Researcher: This site asks a binder to cover exposed aromatic side chains while satisfying the acidic and basic groups beside them. The target is a two-component system response regulator from Maribacter, and the binder is a nanobody, numbered sequentially rather than by an antibody scheme.

Target: MRTNKALNTIVVEDSETQRAIISKLADDNPNLNLLGVYKNGILALNGIRKSKVDLVLLDIEMPIVSGFDLLESLEKPPQIILISTKADYAFKAFDYDIIDYLQKPLDKARFTLAIDRAVSKQQDLIGIKEQKDFVYVTVNLQKKKVFLNTIKWIEALGDYIKLVTSEGNFLVLSTMKAFLNRMPENKFVRIHKSFIVNVSKVDNWSSSKVEIDGTKLPMSRLRKDELEKILIVN

Starting binder: QVQLQESGGGLVQAGGSLRLSCAASAAGFSIDVMGWYRQAPGKERAAAAAAFGSGSTVAADSVKGRFTISRDNAKNTVYLQMNSLKPEDTAVYYCAAAVFQLGSKSYWGQGTQVTVSS

In silico complex, binder last:
């Protein structure tokens, strides 16, 4: 997905009055997409397992251990902002992955700042992850660093391969097999004798084609199941 | 892994000031929370102050207004400015860090002794 997206957010709070207050602050914030409001951690965990949640606004006037114990079973735990009447609970950040803390009564300006930090943290994590992976290739007798997230697809061209990237096309002396072996698992998939695609860049696919940035690339019948397995799991 | 190195402890007269430092080496990980705990003789370890990577800070009620925590994210270093020190602030002060990418485990320094004489 190429558009910036509001954080998918849930609220966990056992007080009906406080749930309404926190929900209104969340609904009024354009950076949040409020998916659900739950009165306890067990219900919240069920909600998290049914949808992608980026942020949990957690009021700790509830038994915090049961909610956090259940959240620890998640492979990709969401960001957590803790809300409490007692400042001492902020120190739970050393036992749980709490990125910020808000003391009741909630202030709209302070709430907005915390949400802005959650957005920035989410974007930093995505950016750091994407810029971490690169490969060195030789182009015109010079070593060039090519970040993997800039590569759209790789095309066979005689004794060379062509790296089609957002920053230009590069001819590299290599085989498709040799280059694919240098790539991290499940980020690049060979879809045809002549094409390897970056899975994260695939816009659409059918039984015989893969589309990236408006370009349709052929996919062999033998490769279709491999691509779908990776795309569905992601 | 996260390794923490405290410095700045020592002996000080009541009413005086002291500044603790804690430098962290995190080998490519962003440290989400850094802070200080203290353990007075015969007592359980208790929270003193914490600083989030967002810039938010918190201090325990017993030190609020006297202790100020600050953080240099570029150096992965947290500072605790302790003013108006009292004999009851005598304790071993431990630096702590939490790294979201490494899960819910906290990392601890070896501690630095602060002694406040009357």
């Amino acid at each position: 997905m190429r558009t910036n997206k509001a954080l998918n957010t849930i609220v966990v709070e056992d007080s009906e009055t406080q749930r309404a207050i926190i929900s209104k602050l969340a609904d009024d914030n354009p950076n949040l997409n409020l998916l659900g409001v739950y009165k306890n951690g067990i219900l919240a965990l069920n909600g998290i397992r049914k949808s992608k949640v980026d942020l949990v606004l957690l009021d700790i006037e509830m038994p915090i251990v049961s909610g956090f114990d259940l959240l620890e079973s998640l492979e990709k735990p969401p960001q957590i902002i803790l809300i409490s009447t007692k400042a001492d609970y902020a120190f739970k950040a050393f036992d749980y992955d709490i990125i910020d803390y808000l003391q009741k009564p909630l202030d709209k300006a302070r709430f907005t700042l915390a949400i802005d930090r959650a957005v920035s943290k989410q974007q930093d994590l995505i950016g750091i992850k994407e810029q971490k992976d690169f490969v060195y290739v030789t182009v015109n007798l010079q070593k060039k660093k090519v970040f993997l997230n800039t590569i759209k697809w790789i095309e066979a061209l005689g004794d060379y391969i062509k790296l089609v990237t957002s920053e230009g096309n590069f001819l590299v002396l290599s085989t498709m097999k040799a280059f694919l072996n240098r790539m991290p698992e499940n980020k690049f998939v060979r879809i045809h004798k002549s094409f390897i695609v970056n899975v994260s860049k695939v816009d659409n696919w059918s039984s015989s084609k893969v589309e990236i940035d408006g370009t349709k690339l052929p996919m062999s019948r033998l490769r279709k199941d491999e691509l779908e397995k990776i795309l569905i799991v992601n | 892994q996260v390794q923490l190195q405290e410095s700045g402890g020592g002996l000080v007269q009541a009413g005086g000031s002291l500044r603790l430092s804690c430098a962290a080496s995190a080998a490519g990980f962003s440290i989400d929370v850094m802070g200080w705990y203290r353990q007075a003789p015969g007592k359980e370890r208790a929270a003193a102050a914490a600083a989030f990577g967002s810039g938010s800070t918190v201090a325990a009620d017993s030190v609020k207004g006297r202790f100020t925590i600050s953080r240099d994210n570029a150096k992965n270093t947290v500072y605790l400015q302790m003013n108006s020190l009292k004999p009851e602030d005598t304790a071993v002060y431990y630096c702590a860090a939490a790294v979201f990418q490494l899960g819910s485990k906290s990392y601890w320094g070896q501690g630095t002794q602060v002694t406040v004489s009357s």

Modeller: All structures and changes in binding here are predictions, not measurements. Each trial is compared with the reference, the best design up to that point.

Researcher: Does Gly35Pro/Phe52Leu raise, lower or preserve binding?

Modeller: It lowers predicted binding sharply. Binder Phe52 in CDR2 rests against target Ala93, Ile99, Asp100 and Tyr101, while Gly35 in CDR1 grazes target Phe94. The variant cannot be placed reliably. Leucine may cover less surface and proline may distort the backbone, but their effects are not separated.

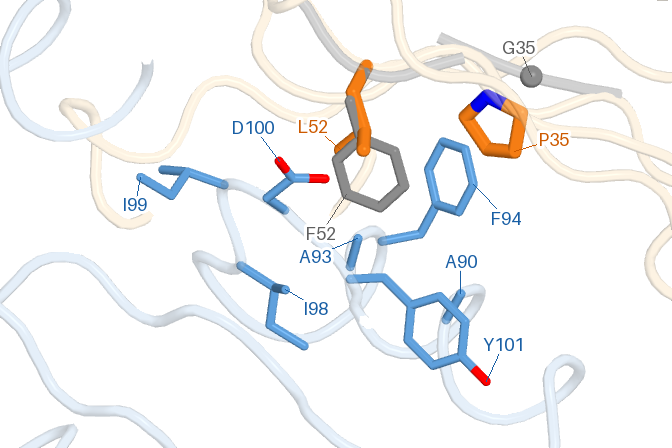
Gly35Pro/Phe52Leu is overlaid on the earlier pose, with old side chains gray, new ones orange and target residues, including Phe94 and Tyr101, blue. Throughout, dashed lines are the polar contacts of just the one model drawn; some don't hold up in repeat predictions, and the text doesn't count them.

Researcher: Does Ser54Trp enhance binding?

Modeller: No, it greatly reduces predicted binding. Ser54 in CDR2 lightly touches target Asp100 and Arg117, and with tryptophan no dependable pose emerges. A bulky ring probably fits poorly beside these charged groups.

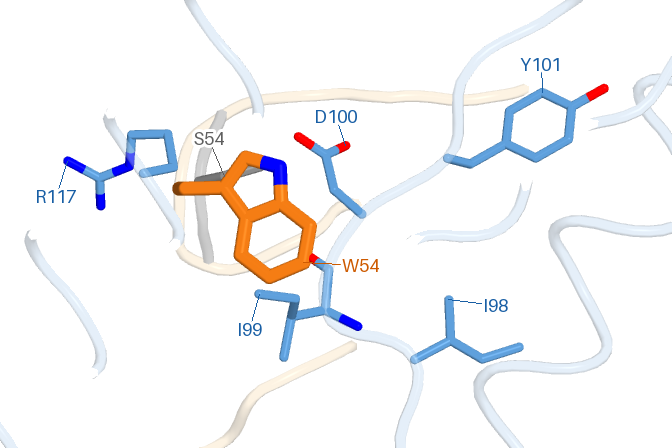
Ser54Trp is overlaid on the earlier pose near target Asp100 and Arg117.

Researcher: Suppose Phe52Asn/Gly53Tyr were present. Would this be a poorer binder?

Modeller: Yes, a far poorer one is predicted, with an uncertain placement. Asparagine removes the binder ring lying against target Ile99 and Tyr101, while tyrosine adds bulk where binder Gly53 just reaches target Arg117. Either could unsettle CDR2.

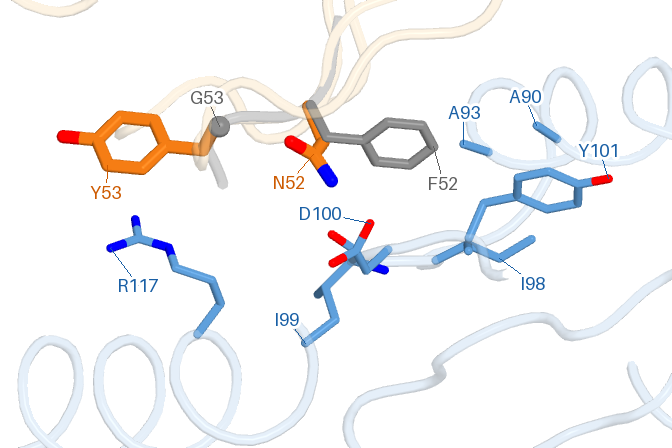
Phe52Asn/Gly53Tyr is overlaid on the earlier pose near target Ile99, Tyr101 and Arg117.

Researcher: Is it correct that Ser54Phe/Ser104Thr/Ser106Asp outperforms the reference?

Modeller: No, it is predicted to underperform badly. In the reference's CDR3, Ser104 skims target Phe94, Asp95 and Asp97, and Ser106 hydrogen-bonds to the backbone of target Phe94. The new contacts cannot be assigned, but an aspartate near that acidic stretch and another large ring at binder position 54 are both plausible liabilities.

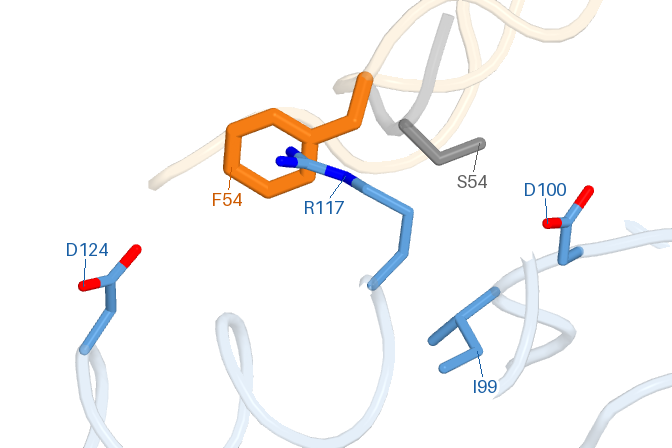
Ser54Phe is overlaid on the earlier pose near target Asp100 and Arg117.

Researcher: What does Ser56Arg/Val58Ala/Lys105Gln do to binding?

Modeller: It lowers predicted binding greatly, leaving no trustworthy pose. Binder Ser56 hydrogen-bonds to target Asp100 and Arg110, and binder Val58 covers target Ala87, Ala90 and Phe91. Arginine may repel target Arg110, and alanine offers less nonpolar surface. Binder Lys105 has no stable contact to lose.

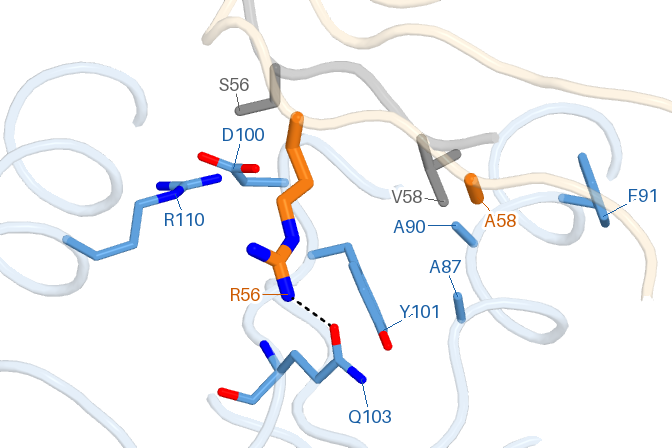
Ser56Arg/Val58Ala is shown with target Phe91, Asp100 and Arg110.

Researcher: Does Ser30Ile/Ser54Gly/Ser106Arg enhance binding?

Modeller: No, it reduces predicted binding. Binder position 30 trades a faint contact with target Lys121 for faint ones with Arg117 and Asp124, and binder Gly54 stays loosely engaged. Binder Arg106 replaces serine's hydrogen bond with packing on target Phe94 and a salt bridge to Asp95. That looks useful, so the contacts do not explain the decline.

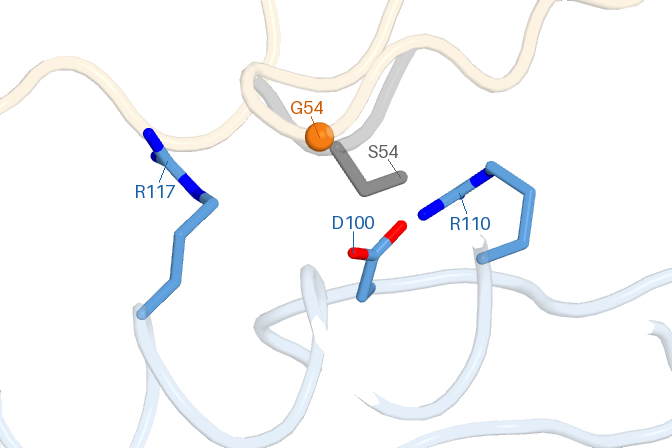
Ser54Gly is shown in the new pose with target Asp100, Arg110 and Arg117.

Researcher: Would Ser54Asp/Ser56Asp make this a poorer binder?

Modeller: Yes, a poorer one is expected. The pose shifts, and both positions leave target Asp100 for target Lys86, which forms a salt bridge with binder Asp54. Some aromatic packing is gained, but binder Asp32 loses its salt bridge to target Lys121, and binder Val33 and Phe52 leave target Ala93. Repulsion from target Asp100 may drive the move.

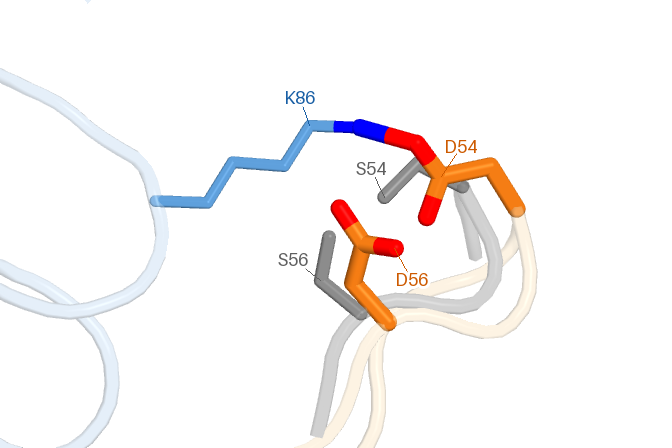
Ser54Asp/Ser56Asp is shown in the new pose with target Lys86.

Researcher: Is it fair to say that Asp32Trp/Phe52Val/Ala98Leu outperforms the reference?

Modeller: No, predicted performance is on par, so the starting design remains the reference. Binder Trp32 gives up the salt bridge to target Lys121. In a shifted pose, binder Val52 meets target Ala87 and Tyr101, and binder Leu98 reaches target Ala93 as well as Phe94. New contacts, including a hydrogen bond from binder Ser54 to target Gln103, may offset the losses.

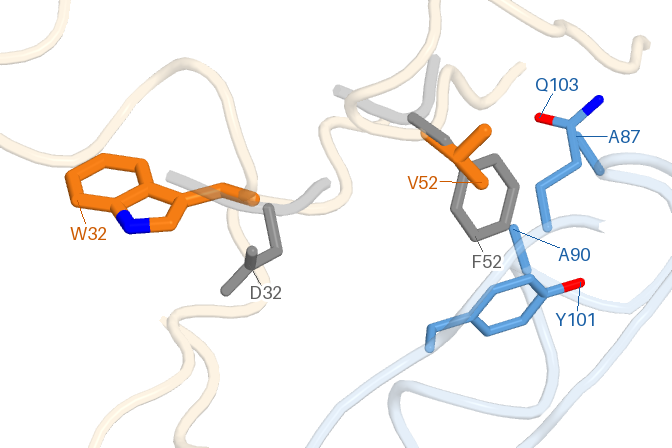
Asp32Trp/Phe52Val is shown in the new pose with target Ala87, Tyr101 and Gln103.

Researcher: Does Gly28Thr raise, lower or preserve binding?

Modeller: It raises predicted binding and is carried forward. Neither residue at this CDR1 position holds a contact with the target, and the new proximity of binder Arg71 to target Arg117 brings like charges together. The contacts do not explain the gain, though threonine might restrain the loop.

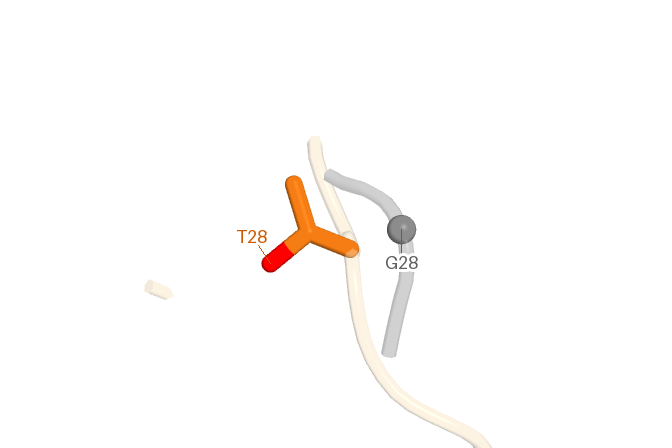
Gly28Thr is shown in the new pose, with no target residue close enough to draw.

Researcher: Does Ala50Leu/Gln101Ala/Ser106Arg enhance binding?

Modeller: Yes, it enhances predicted binding, and all three changes join the reference. Binder Arg106 packs against target Phe94 and Asp95 and hydrogen-bonds to the backbone of both, where serine bonds only to Phe94. Binder Leu50 rests on target Phe91, giving up alanine's contact with Phe94, and binder position 101 still only brushes target Leu125.

CDR2 also resettles, gaining backbone hydrogen bonds from Ser54 to target Asp100 and from Gly55 to target Arg110, although binder Ser56 lets go of target Asp100. Arginine's reach and charge plausibly suit the acidic edge, but it also appears in an earlier losing combination, so no single change earns the credit.

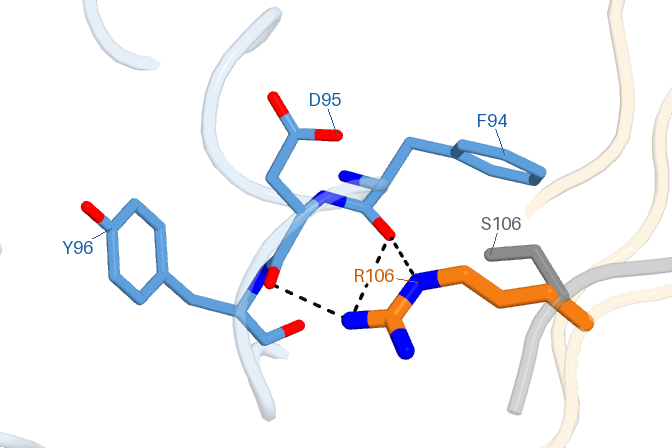
Ser106Arg is shown with target Phe94, Asp95 and Tyr96.

Researcher: Suppose Ser54Thr were present. Would binding be poorer?

Modeller: Yes, it is predicted to be poorer. Binder Ser54 now bonds through its backbone to target Asp100 and Arg110, bonds through its hydroxyl to Asp100, and touches target Ala114. Threonine still hydrogen-bonds to both charged residues, but loses the backbone bonds and packs against target Asp100, Leu113 and Arg117. Binder Phe29 also leaves target Asp124 and Leu125. An extra methyl seems enough to disturb how the loops sit.

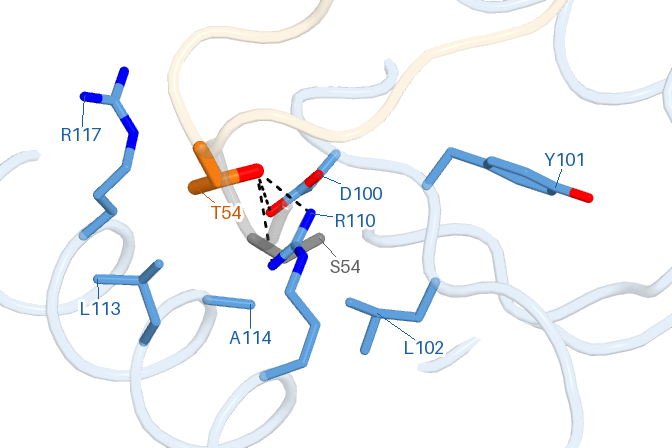
Ser54Thr is shown with target Asp100, Arg110, Leu113 and Arg117.

Researcher: Is it correct that Leu50Tyr/Val58Thr outperforms the reference?

Modeller: No, it is predicted to fall far behind, with its pose unresolved. Binder Leu50 and Val58 both cover target Phe91, and the valine also meets target Ala87 and Ala90. Tyrosine may crowd this nonpolar patch, and threonine brings a hydroxyl that could be costly to bury.

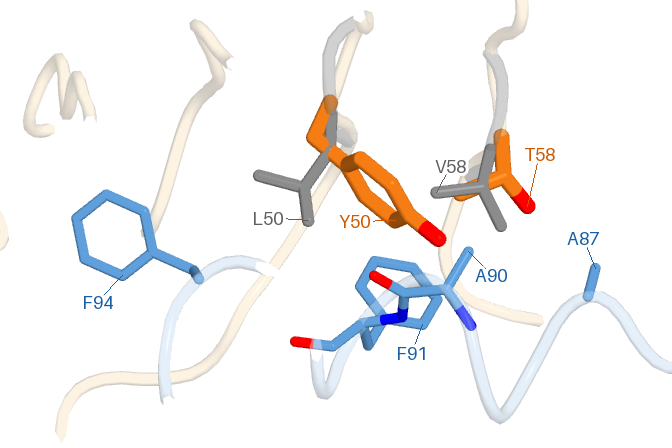
Leu50Tyr/Val58Thr is overlaid on the earlier pose near target Ala87, Ala90 and Phe91.

Researcher: How does Ser54Asp/Val58Tyr/Arg106Met affect binding?

Modeller: It lowers predicted binding steeply, and no reliable arrangement is found. Aspartate puts a negative charge where serine bonds to target Asp100, tyrosine enlarges the valine lying on target Phe91, and methionine lacks arginine's donors for the target backbone at Phe94 and Asp95. Any of these could contribute.

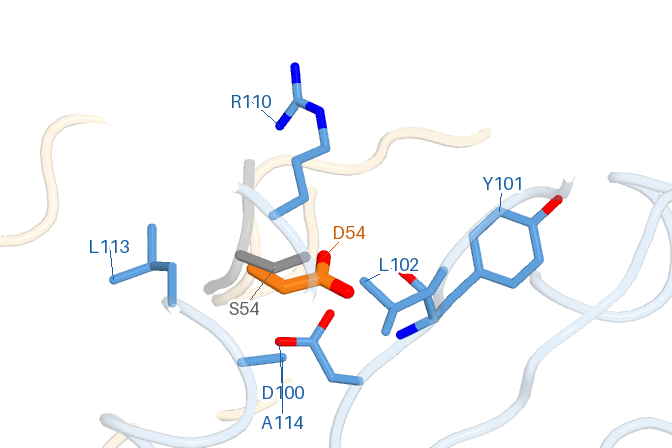
Ser54Asp is overlaid on the earlier pose near target Asp100, Arg110 and Ala114.

Researcher: Does Ile31Met/Ser56Asn/Phe100Ile enhance binding?

Modeller: No, predicted binding is about the same, and the changes are not kept. Binder Met31 retains the hydrogen bond to target Arg117, which uses the binder's backbone. Binder position 56 switches its hydrogen bond from target Tyr101 to Asp100. Binder Ile100 keeps phenylalanine's contacts with target Asp97, Ile99 and Lys121 but loses Tyr96 and Ile98. Binder Phe29 loses packing too, perhaps balanced by gains such as a salt bridge from binder Asp32 to target Arg117.

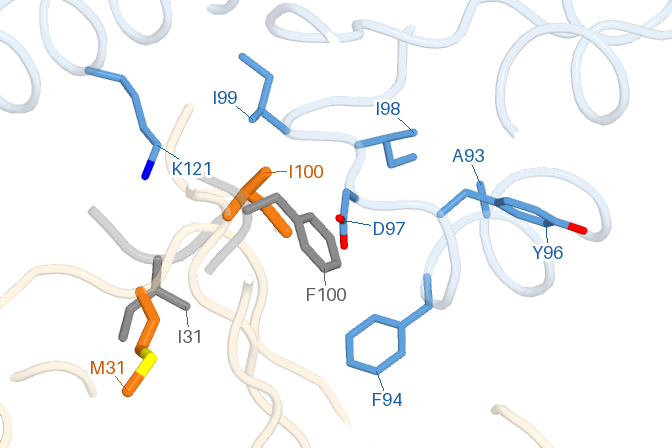
Ile31Met/Phe100Ile is shown with target Asp97, Ile99 and Lys121.

Researcher: Would Leu50Ser/Phe52Ile/Arg106Tyr make a poorer binder?

Modeller: Yes, a much poorer one is predicted, without a credible pose. Serine shortens the side chain covering target Phe91, isoleucine removes the ring beside target Tyr101, and tyrosine replaces the arginine bonded to target Phe94 and Asp95. Several parts of the interface may weaken together.

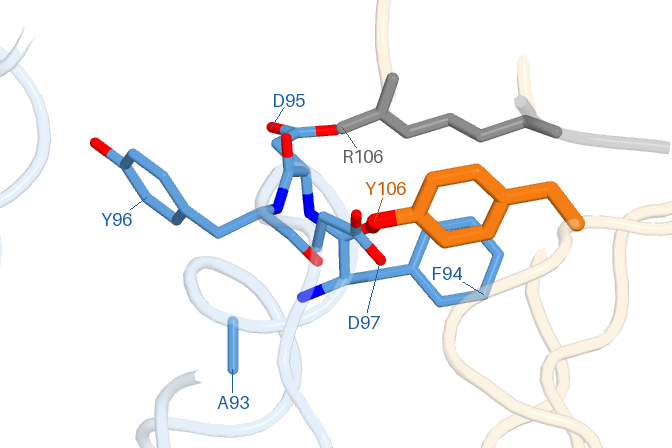
Arg106Tyr is shown with target Phe94, Asp95 and Asp97.

Researcher: Is it correct that Ala101Leu/Gly103Gln outperforms the reference?

Modeller: Correct, it is predicted to outperform it, and both changes are kept. Where binder Ala101 scarcely reaches target Leu125, leucine packs against both Leu125 and Lys121, although binder Phe29 loses its contact with target Leu125. Binder position 103 has no lasting contact before or after. Added nonpolar packing on this helix is a plausible reason, but the leucine is not tested alone.

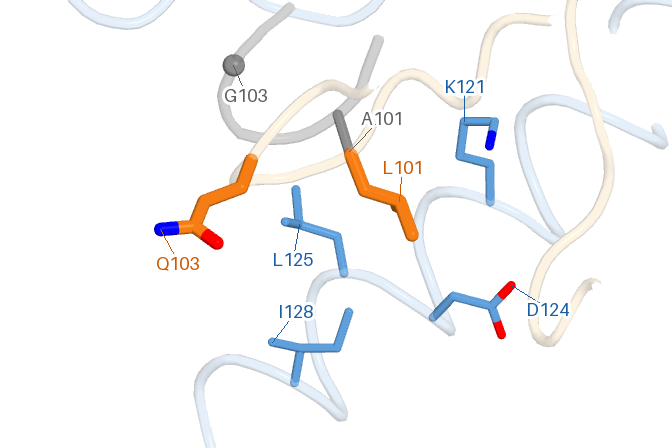
Ala101Leu/Gly103Gln is shown with target Lys121, Asp124, Leu125 and Ile128.

Researcher: Which design is best overall?

Modeller: The one carrying Gly28Thr/Ala50Leu/Gln101Leu/Gly103Gln/Ser106Arg. It is predicted to bind far better than the start, and its interface is modelled with confidence.

Final binder: QVQLQESGGGLVQAGGSLRLSCAASAATFSIDVMGWYRQAPGKERAAAALAFGSGSTVAADSVKGRFTISRDNAKNTVYLQMNSLKPEDTAVYYCAAAVFLLQSKRYWGQGTQVTVSS

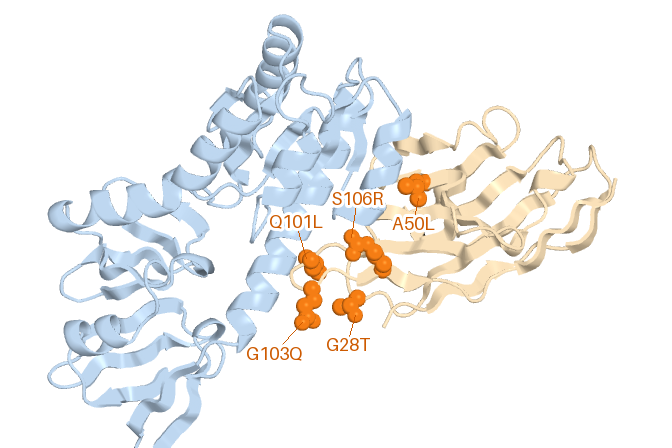
The final complex shows the target in pale blue and the binder in pale orange, with side chains that differ from the start as orange spheres.

Researcher: What does this target want from a binder?

Modeller: The predictions favor nonpolar cover for its aromatic residues. Binder Val33, Tyr37, Ala96, Ala98, Phe100 and Trp108 surround target Phe94, binder Ala47, Leu50 and Val58 cover target Phe91, and binder Phe52 lies against target Tyr101. Beside this core they favor small CDR2 residues, with Ser54, Gly55 and Ser56 hydrogen-bonding across target Asp100, Arg110 and the Tyr101 backbone.

At the edges, the favored design pairs binder Asp32 with target Lys121 and binder Arg106 with target Asp97 and the nearby backbone. Hydrophobic binder Phe29, Leu101 and Leu102 line the target helix from Lys121 to Ile128, and binder Thr28 is favored without a steady contact.

The clearest thing to avoid is added bulk at binder position 54, where even threonine fares worse. Acidic residues facing target Asp100 and replacements of binder Leu50, Val58 or Arg106 also look unfavorable, though that evidence comes from combined changes. Replacing binder Phe52 is risky too, breaking even only alongside other changes and in a shifted pose.